Our target was a cytoplasmic protein, or possibly one domain of it, with this sequence: MGLPFMNIQDAVLALFREEIPGYLDKHWQTVPLTLDSDLFDVPGDDLSDALQRFEICFNVDLSVVDWSKYFPWENTPVATKWFGPSRKDVEATRQPLTIKMFAESARAGKWLYD

We started from a minibinder of 70 residues: SAEAYLERRLPGIRVVIMLVDREERGRSLLIFLNRKNGPPVIVDLQGRRPEDLSEEELEEIVEYVRPELQ

Every structure and every change in binding here was predicted by computer, with nothing measured at the bench.

Let's begin with how the binder sat. Its third strand ran along a loop near the target's N terminus, with backbone hydrogen bonds from binder Ile42 to target Met6 and from binder Asp44 to target Pro4. Its second helix covered Leu3 and Phe5 of that loop. The first two strands faced the target's helices, where binder Met18 lay against Leu15 and its neighbours, and binder Phe32 against Cys57 and Phe58.

A script chose the mutations, making each on the best binder so far, which I'll call the incumbent.

## Design 1: Ile42 to Tyr

Against the target, Ile42 to Tyr made for a far worse predicted binder. From the third strand, the isoleucine had nestled among target Met6, Ile8 and Ala11. With tyrosine, the binder could not be placed reliably, perhaps because the ring was too large for that space. We kept the starting design.

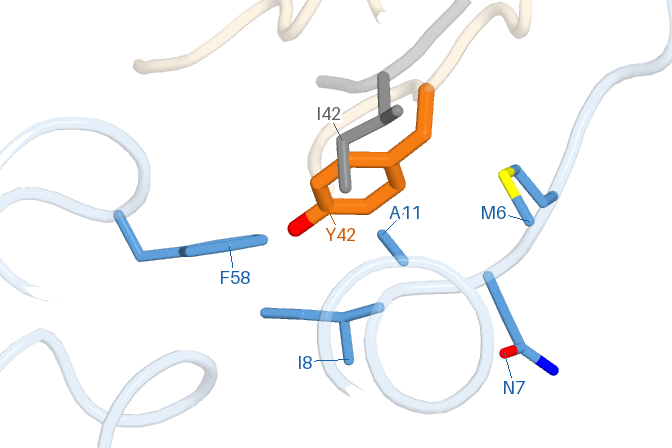
Binder Ile42 to Tyr, with the old side chain in gray, the new one in orange, and target Met6, Asn7, Ile8, Ala11 and Phe58 in blue. These views use one predicted model apiece and draw its polar contacts as dashes; a bond that most other predictions lack is treated as absent in the text.

## Design 2: Asp21 to Glu

Asp21 to Glu left us with a binder predicted to be about equally good. This first-strand residue kept its backbone hydrogen bond to target Glu18, a bond that presumably cared little about side-chain length. Binder Pro39 lost touch with target Ile8 at no evident cost, and the incumbent stayed.

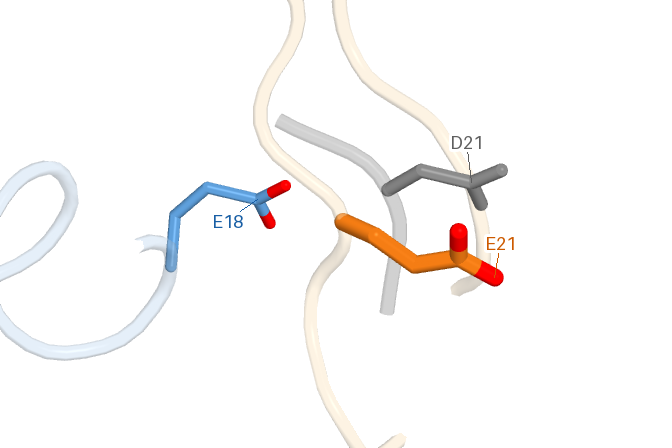
Binder Asp21 to Glu, beside target Glu18.

## Design 3: Ile42 to Asn

With Ile42 to Asn, the binder was expected to grip the target far less well. The isoleucine's fit against target Met6, Ile8 and Ala11 gave way to a complex too uncertain to interpret. Bulk could hardly be the trouble with asparagine, so more likely a polar amide did not suit this greasy patch. It was discarded.

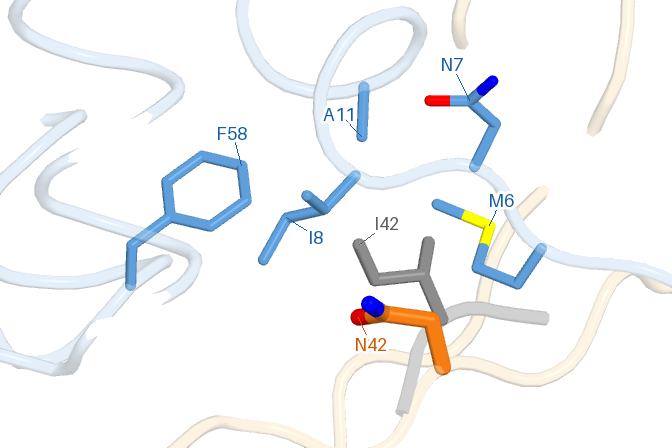
Binder Ile42 to Asn, among target Met6, Asn7, Ile8, Ala11 and Phe58.

## Design 4: Phe32 to Arg

The Phe32 to Arg design was built from the incumbent, and it was computed to be much the weaker binder. The second-strand phenylalanine had rested on target Cys57 and Phe58, whereas arginine gave no dependable arrangement. Putting a charge against those nonpolar side chains was probably costly, and we kept the ring.

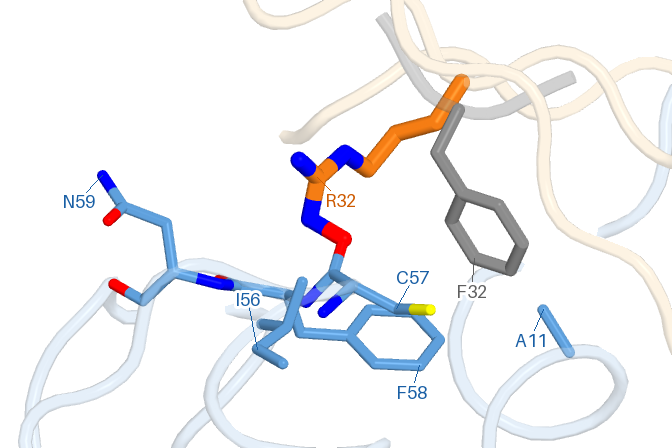
Binder Phe32 to Arg, with target Ala11, Ile56, Cys57, Phe58 and Asn59.

## Design 5: Tyr64 to Lys

Tyr64 to Lys made for a better binder in the prediction. On the second helix, tyrosine had leaned on target Phe5. Lysine kept that contact and added a hydrogen bond to the backbone of target Leu3, while binder Glu68 also came to lie against Phe5. Remember that lysine is a hydrocarbon chain with a hydrogen-bond donor at its tip, which may have suited a loop offering both greasy side chains and exposed backbone. This became the incumbent.

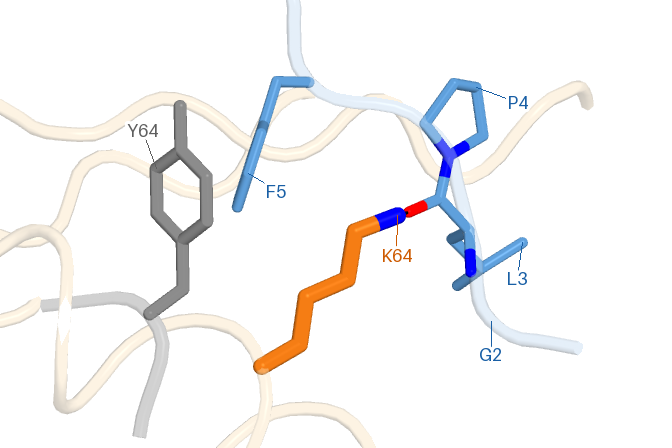
Binder Tyr64 to Lys, alongside target Gly2, Leu3, Pro4 and Phe5.

## Design 6: Leu45 to Phe

Leu45 to Phe left the modelled binding about where it was. At this third-strand position, leucine and phenylalanine both merely grazed target Leu3. Elsewhere, binder Val20 traded target Ala14 for Glu18, while binder Met18 and Gln46 let go of target Cys57 and Pro4, respectively. The reshuffle brought no clear gain, so leucine stayed.

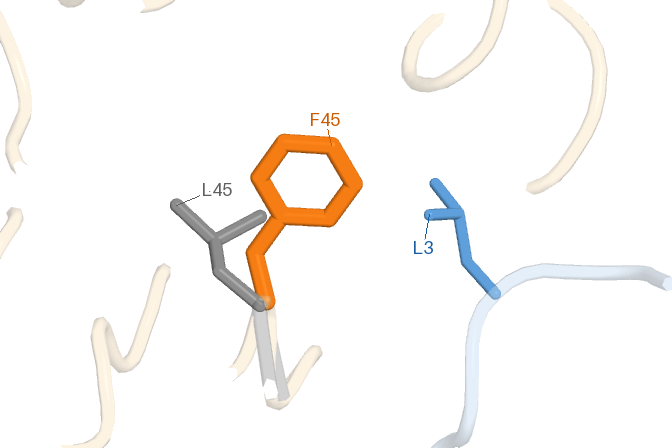
Binder Leu45 to Phe, near target Leu3.

## Design 7: Val16 to Thr

With Val16 to Thr, the binder was predicted to grip better. The first-strand valine had pressed against target Ile56, yet threonine only brushed Ile56 and Cys57. Binder Met18 also lost target Cys57, while binder Lys36 gained a backbone hydrogen bond to target Asn59.

Threonine keeps valine's branched, strand-friendly shape but swaps a methyl for a hydroxyl. Its own contacts did not explain the gain, though a small resettling toward Asn59 might have. We carried it forward with Lys64.

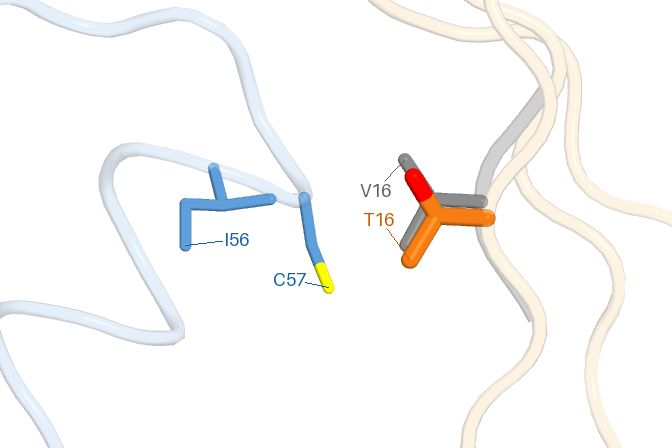
Binder Val16 to Thr, facing target Ile56 and Cys57.

## Design 8: Leu45 to Phe

Leu45 to Phe was built again, now on the incumbent carrying Thr16, and its computed binding was neither clearly stronger nor weaker. This time the ring settled onto target Leu3, which leucine had only skimmed, and binder Lys64 packed there too. But binder Val20 and Gln46 lost target Ala14 and Pro4, respectively, and binder Asp21 sat near the like charge of target Glu18. Gains and losses may have cancelled, and the incumbent stood.

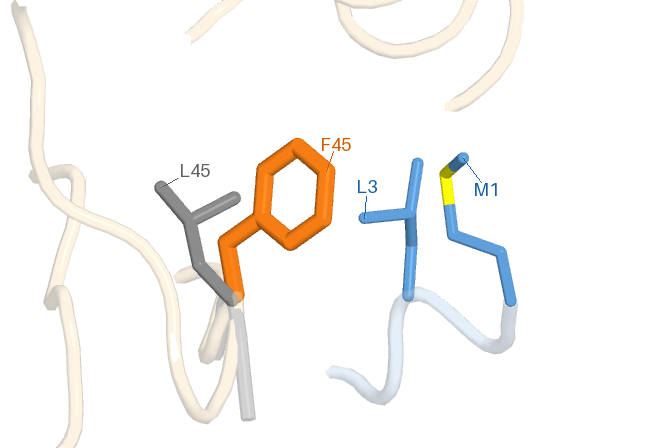
Binder Leu45 to Phe, with target Met1 and Leu3.

## Design 9: Val20 to Leu

Val20 to Leu made for a poorer predicted binder. Both side chains reached target Ala14 from the first strand, but with leucine, binder Met18 came away from target Glu18 and Glu19, and the negative charge of binder Asp21 lay close to Glu18. The longer side chain may have nudged the strand out of its seat. We kept valine.

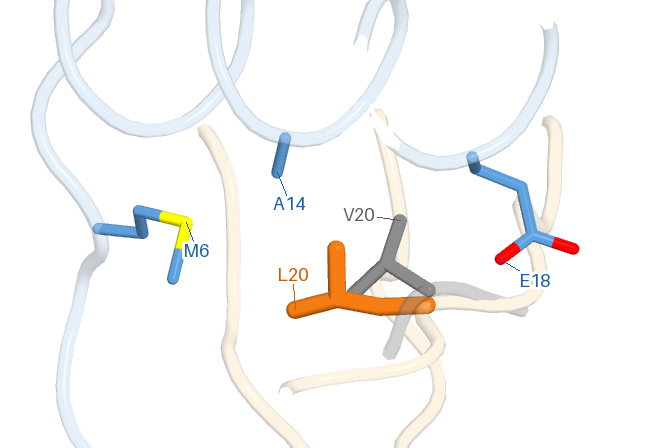
Binder Val20 to Leu, with target Met6, Ala14 and Glu18.

## Design 10: Asn34 to Ala

Asn34 to Ala left the binder weaker, as modelled. The second-strand asparagine had hydrogen-bonded to the backbone of target Cys57; alanine, lacking the amide, just brushed target Asn59. Binder Arg14 and the Gly38 backbone picked up hydrogen bonds to Asn59, but binder Lys36 lost its own, and binder Met18 slipped off target Glu18 and Glu19. The new bonds apparently did not cover the losses, so asparagine stayed.

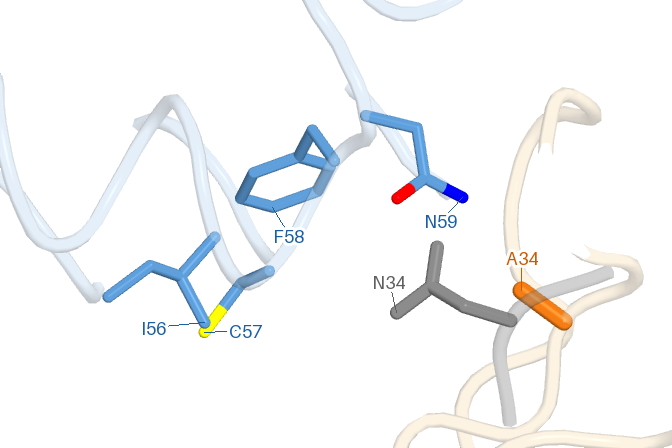
Binder Asn34 to Ala, beside target Ile56, Cys57, Phe58 and Asn59.

## Design 11: Arg14 to Gly

With Arg14 to Gly, the expected grip on the target was far worse. Arginine had reached from the first strand to hydrogen-bond with the backbone of target Ile56. Glycine made no consistent contact, and the bond from binder Lys36 to target Asn59 vanished too. Because glycine is so flexible, it may also have loosened the strand itself. The mutation was dropped.

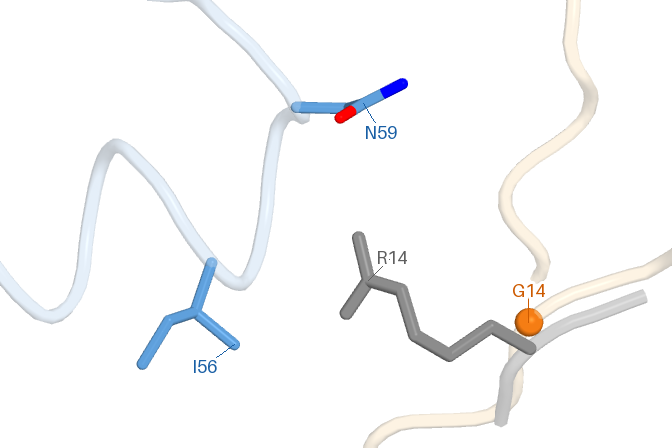
Binder Arg14 to Gly, with target Ile56 and Asn59.

## Design 12: Ile42 to Val

The Ile42 to Val design was made from the incumbent, and it was predicted to be the stronger binder. Valine kept the backbone hydrogen bond and the packing with target Met6, but touched target Ala11 where the incumbent's isoleucine had touched Ile8. Binder Lys64 switched from hydrogen bonding with target Leu3 to resting against it, and binder Val20 and Gln46 lost target Ala14 and Pro4, respectively.

Think back to tyrosine and asparagine here. Together, the three results suggested a snug, nonpolar site, where a slightly smaller branched side chain let the strand sit comfortably. Val42 joined Thr16 and Lys64 in the incumbent.

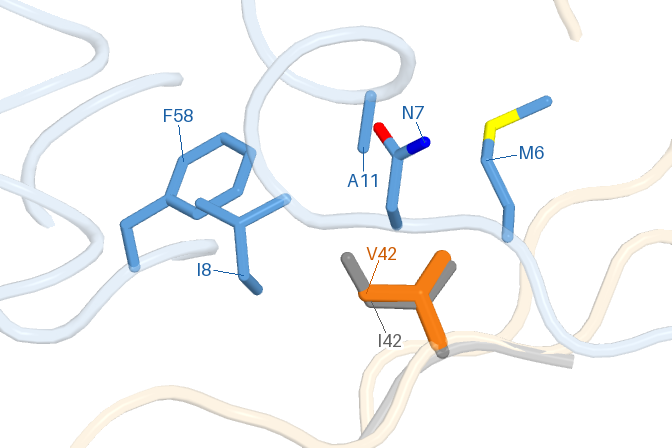
Binder Ile42 to Val, among target Met6, Asn7, Ile8, Ala11 and Phe58.

## Design 13: Leu45 to Phe

On the incumbent carrying Val42, Leu45 to Phe made for a worse computed binder. Leucine had lightly touched target Pro4, while phenylalanine lay against target Leu3, an exchange that did not explain the decline. Notice that this mutation had twice been neutral, so its effect seemed to depend on the rest of the binder. We kept leucine.

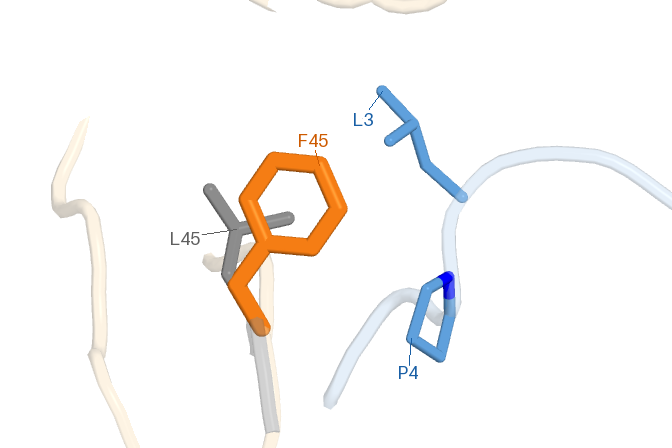
Binder Leu45 to Phe, near target Leu3 and Pro4.

## Design 14: Leu19 to Glu

Leu19 to Glu left an about equally good binder in the prediction. Either residue at this first-strand position scarcely reached target Glu18. You might expect two glutamates to repel, but the contact was probably too glancing to matter. The incumbent was unchanged.

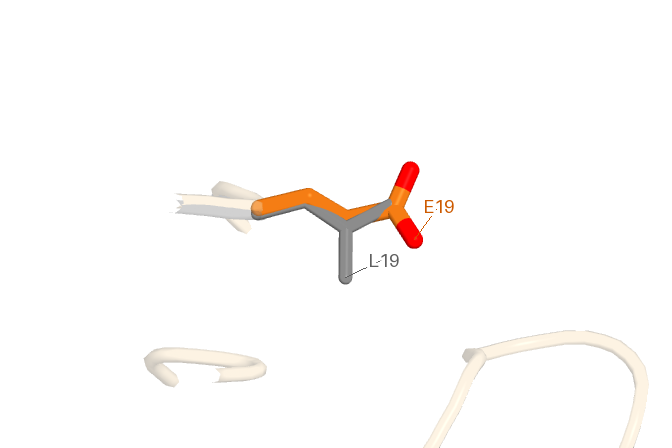
Binder Leu19 to Glu, with no target residue near enough to be drawn.

## Design 15: Arg25 to Asn

With Arg25 to Asn, the binder was modelled to grip about the same. Neither side chain made lasting contact with the target from this second-strand position, which was presumably why losing the charge mattered so little. Arginine stayed.

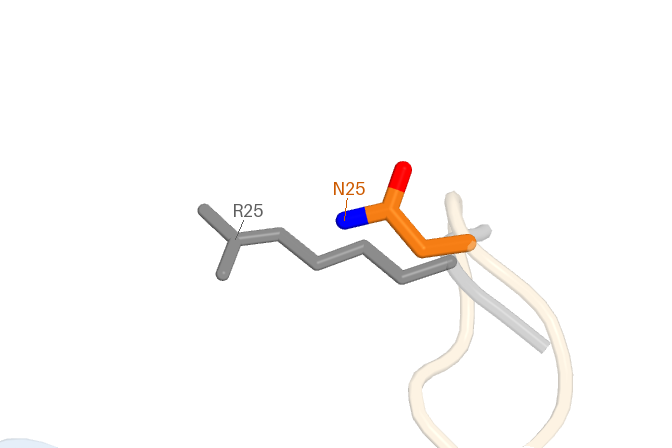
Binder Arg25 to Asn, with no target residue close enough to appear.

## Design 16: Leu30 to Glu

The Leu30 to Glu design came from the same incumbent, and it was by far the weaker of the two in predicted binding. The second-strand leucine had lain against target Met6, and with glutamate no trustworthy complex emerged. A carboxylate there would likely give up water without finding a partner in the nonpolar methionine. We kept leucine.

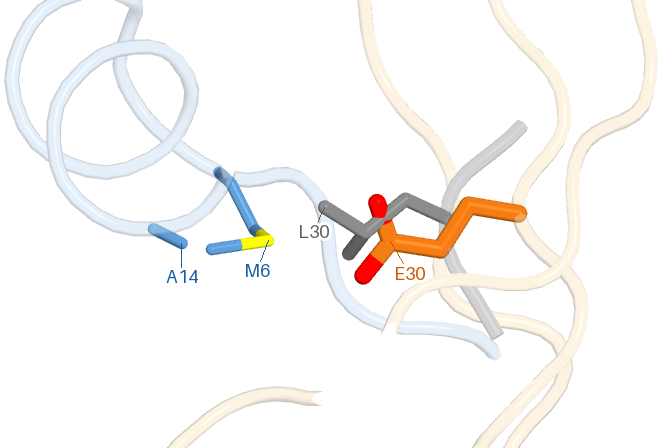
Binder Leu30 to Glu, with target Met6 and Ala14.

## Where we ended up

The best design carried Val16 to Thr, Ile42 to Val and Tyr64 to Lys. It was predicted to bind far better than the starting design, and its interface was modelled with confidence.

Its sequence was: SAEAYLERRLPGIRVTIMLVDREERGRSLLIFLNRKNGPPVVVDLQGRRPEDLSEEELEEIVEKVRPELQ

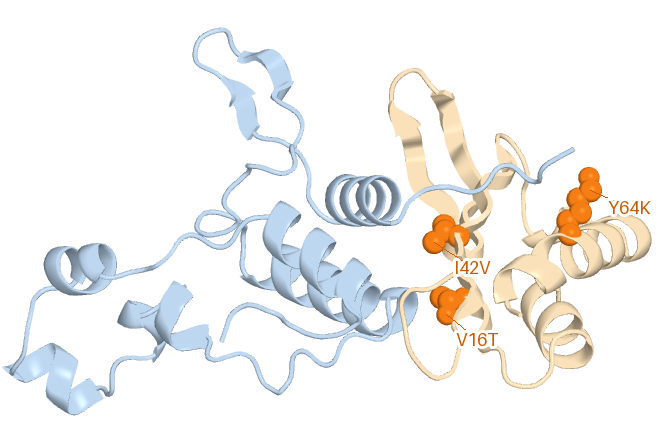
The whole final complex, with the target in pale blue, the binder in pale orange, and the side chains that differ from the start as orange spheres.

So what did this target want? Along its N-terminal loop, the predictions favored a binder strand paired through the backbones of positions 42 and 44, with nonpolar side chains such as binder Val41, Val43 and Ile61 covering target Leu3 and Phe5. Binder position 42 did best with compact, hydrophobic valine, and position 64 preferred lysine to tyrosine.

On the other strands, the predictions favored hydrophobic residues at binder positions 30 and 32, against target Met6, Cys57 and Phe58. They also favored binder Arg14 and Asn34, which could hydrogen-bond to the target's backbone, along with threonine over valine at 16 and valine over leucine at 20. Binder Met18 lay across the target's helices, though no mutation tested it.

The things to avoid in the binder, by these predictions, were a charge at 30 or 32, a bulky or polar residue at 42, and removal of the hydrogen-bonding side chains at 14 and 34. The swaps at 19, 21 and 25 made little difference, and phenylalanine at 45 never helped, even when it reached the target.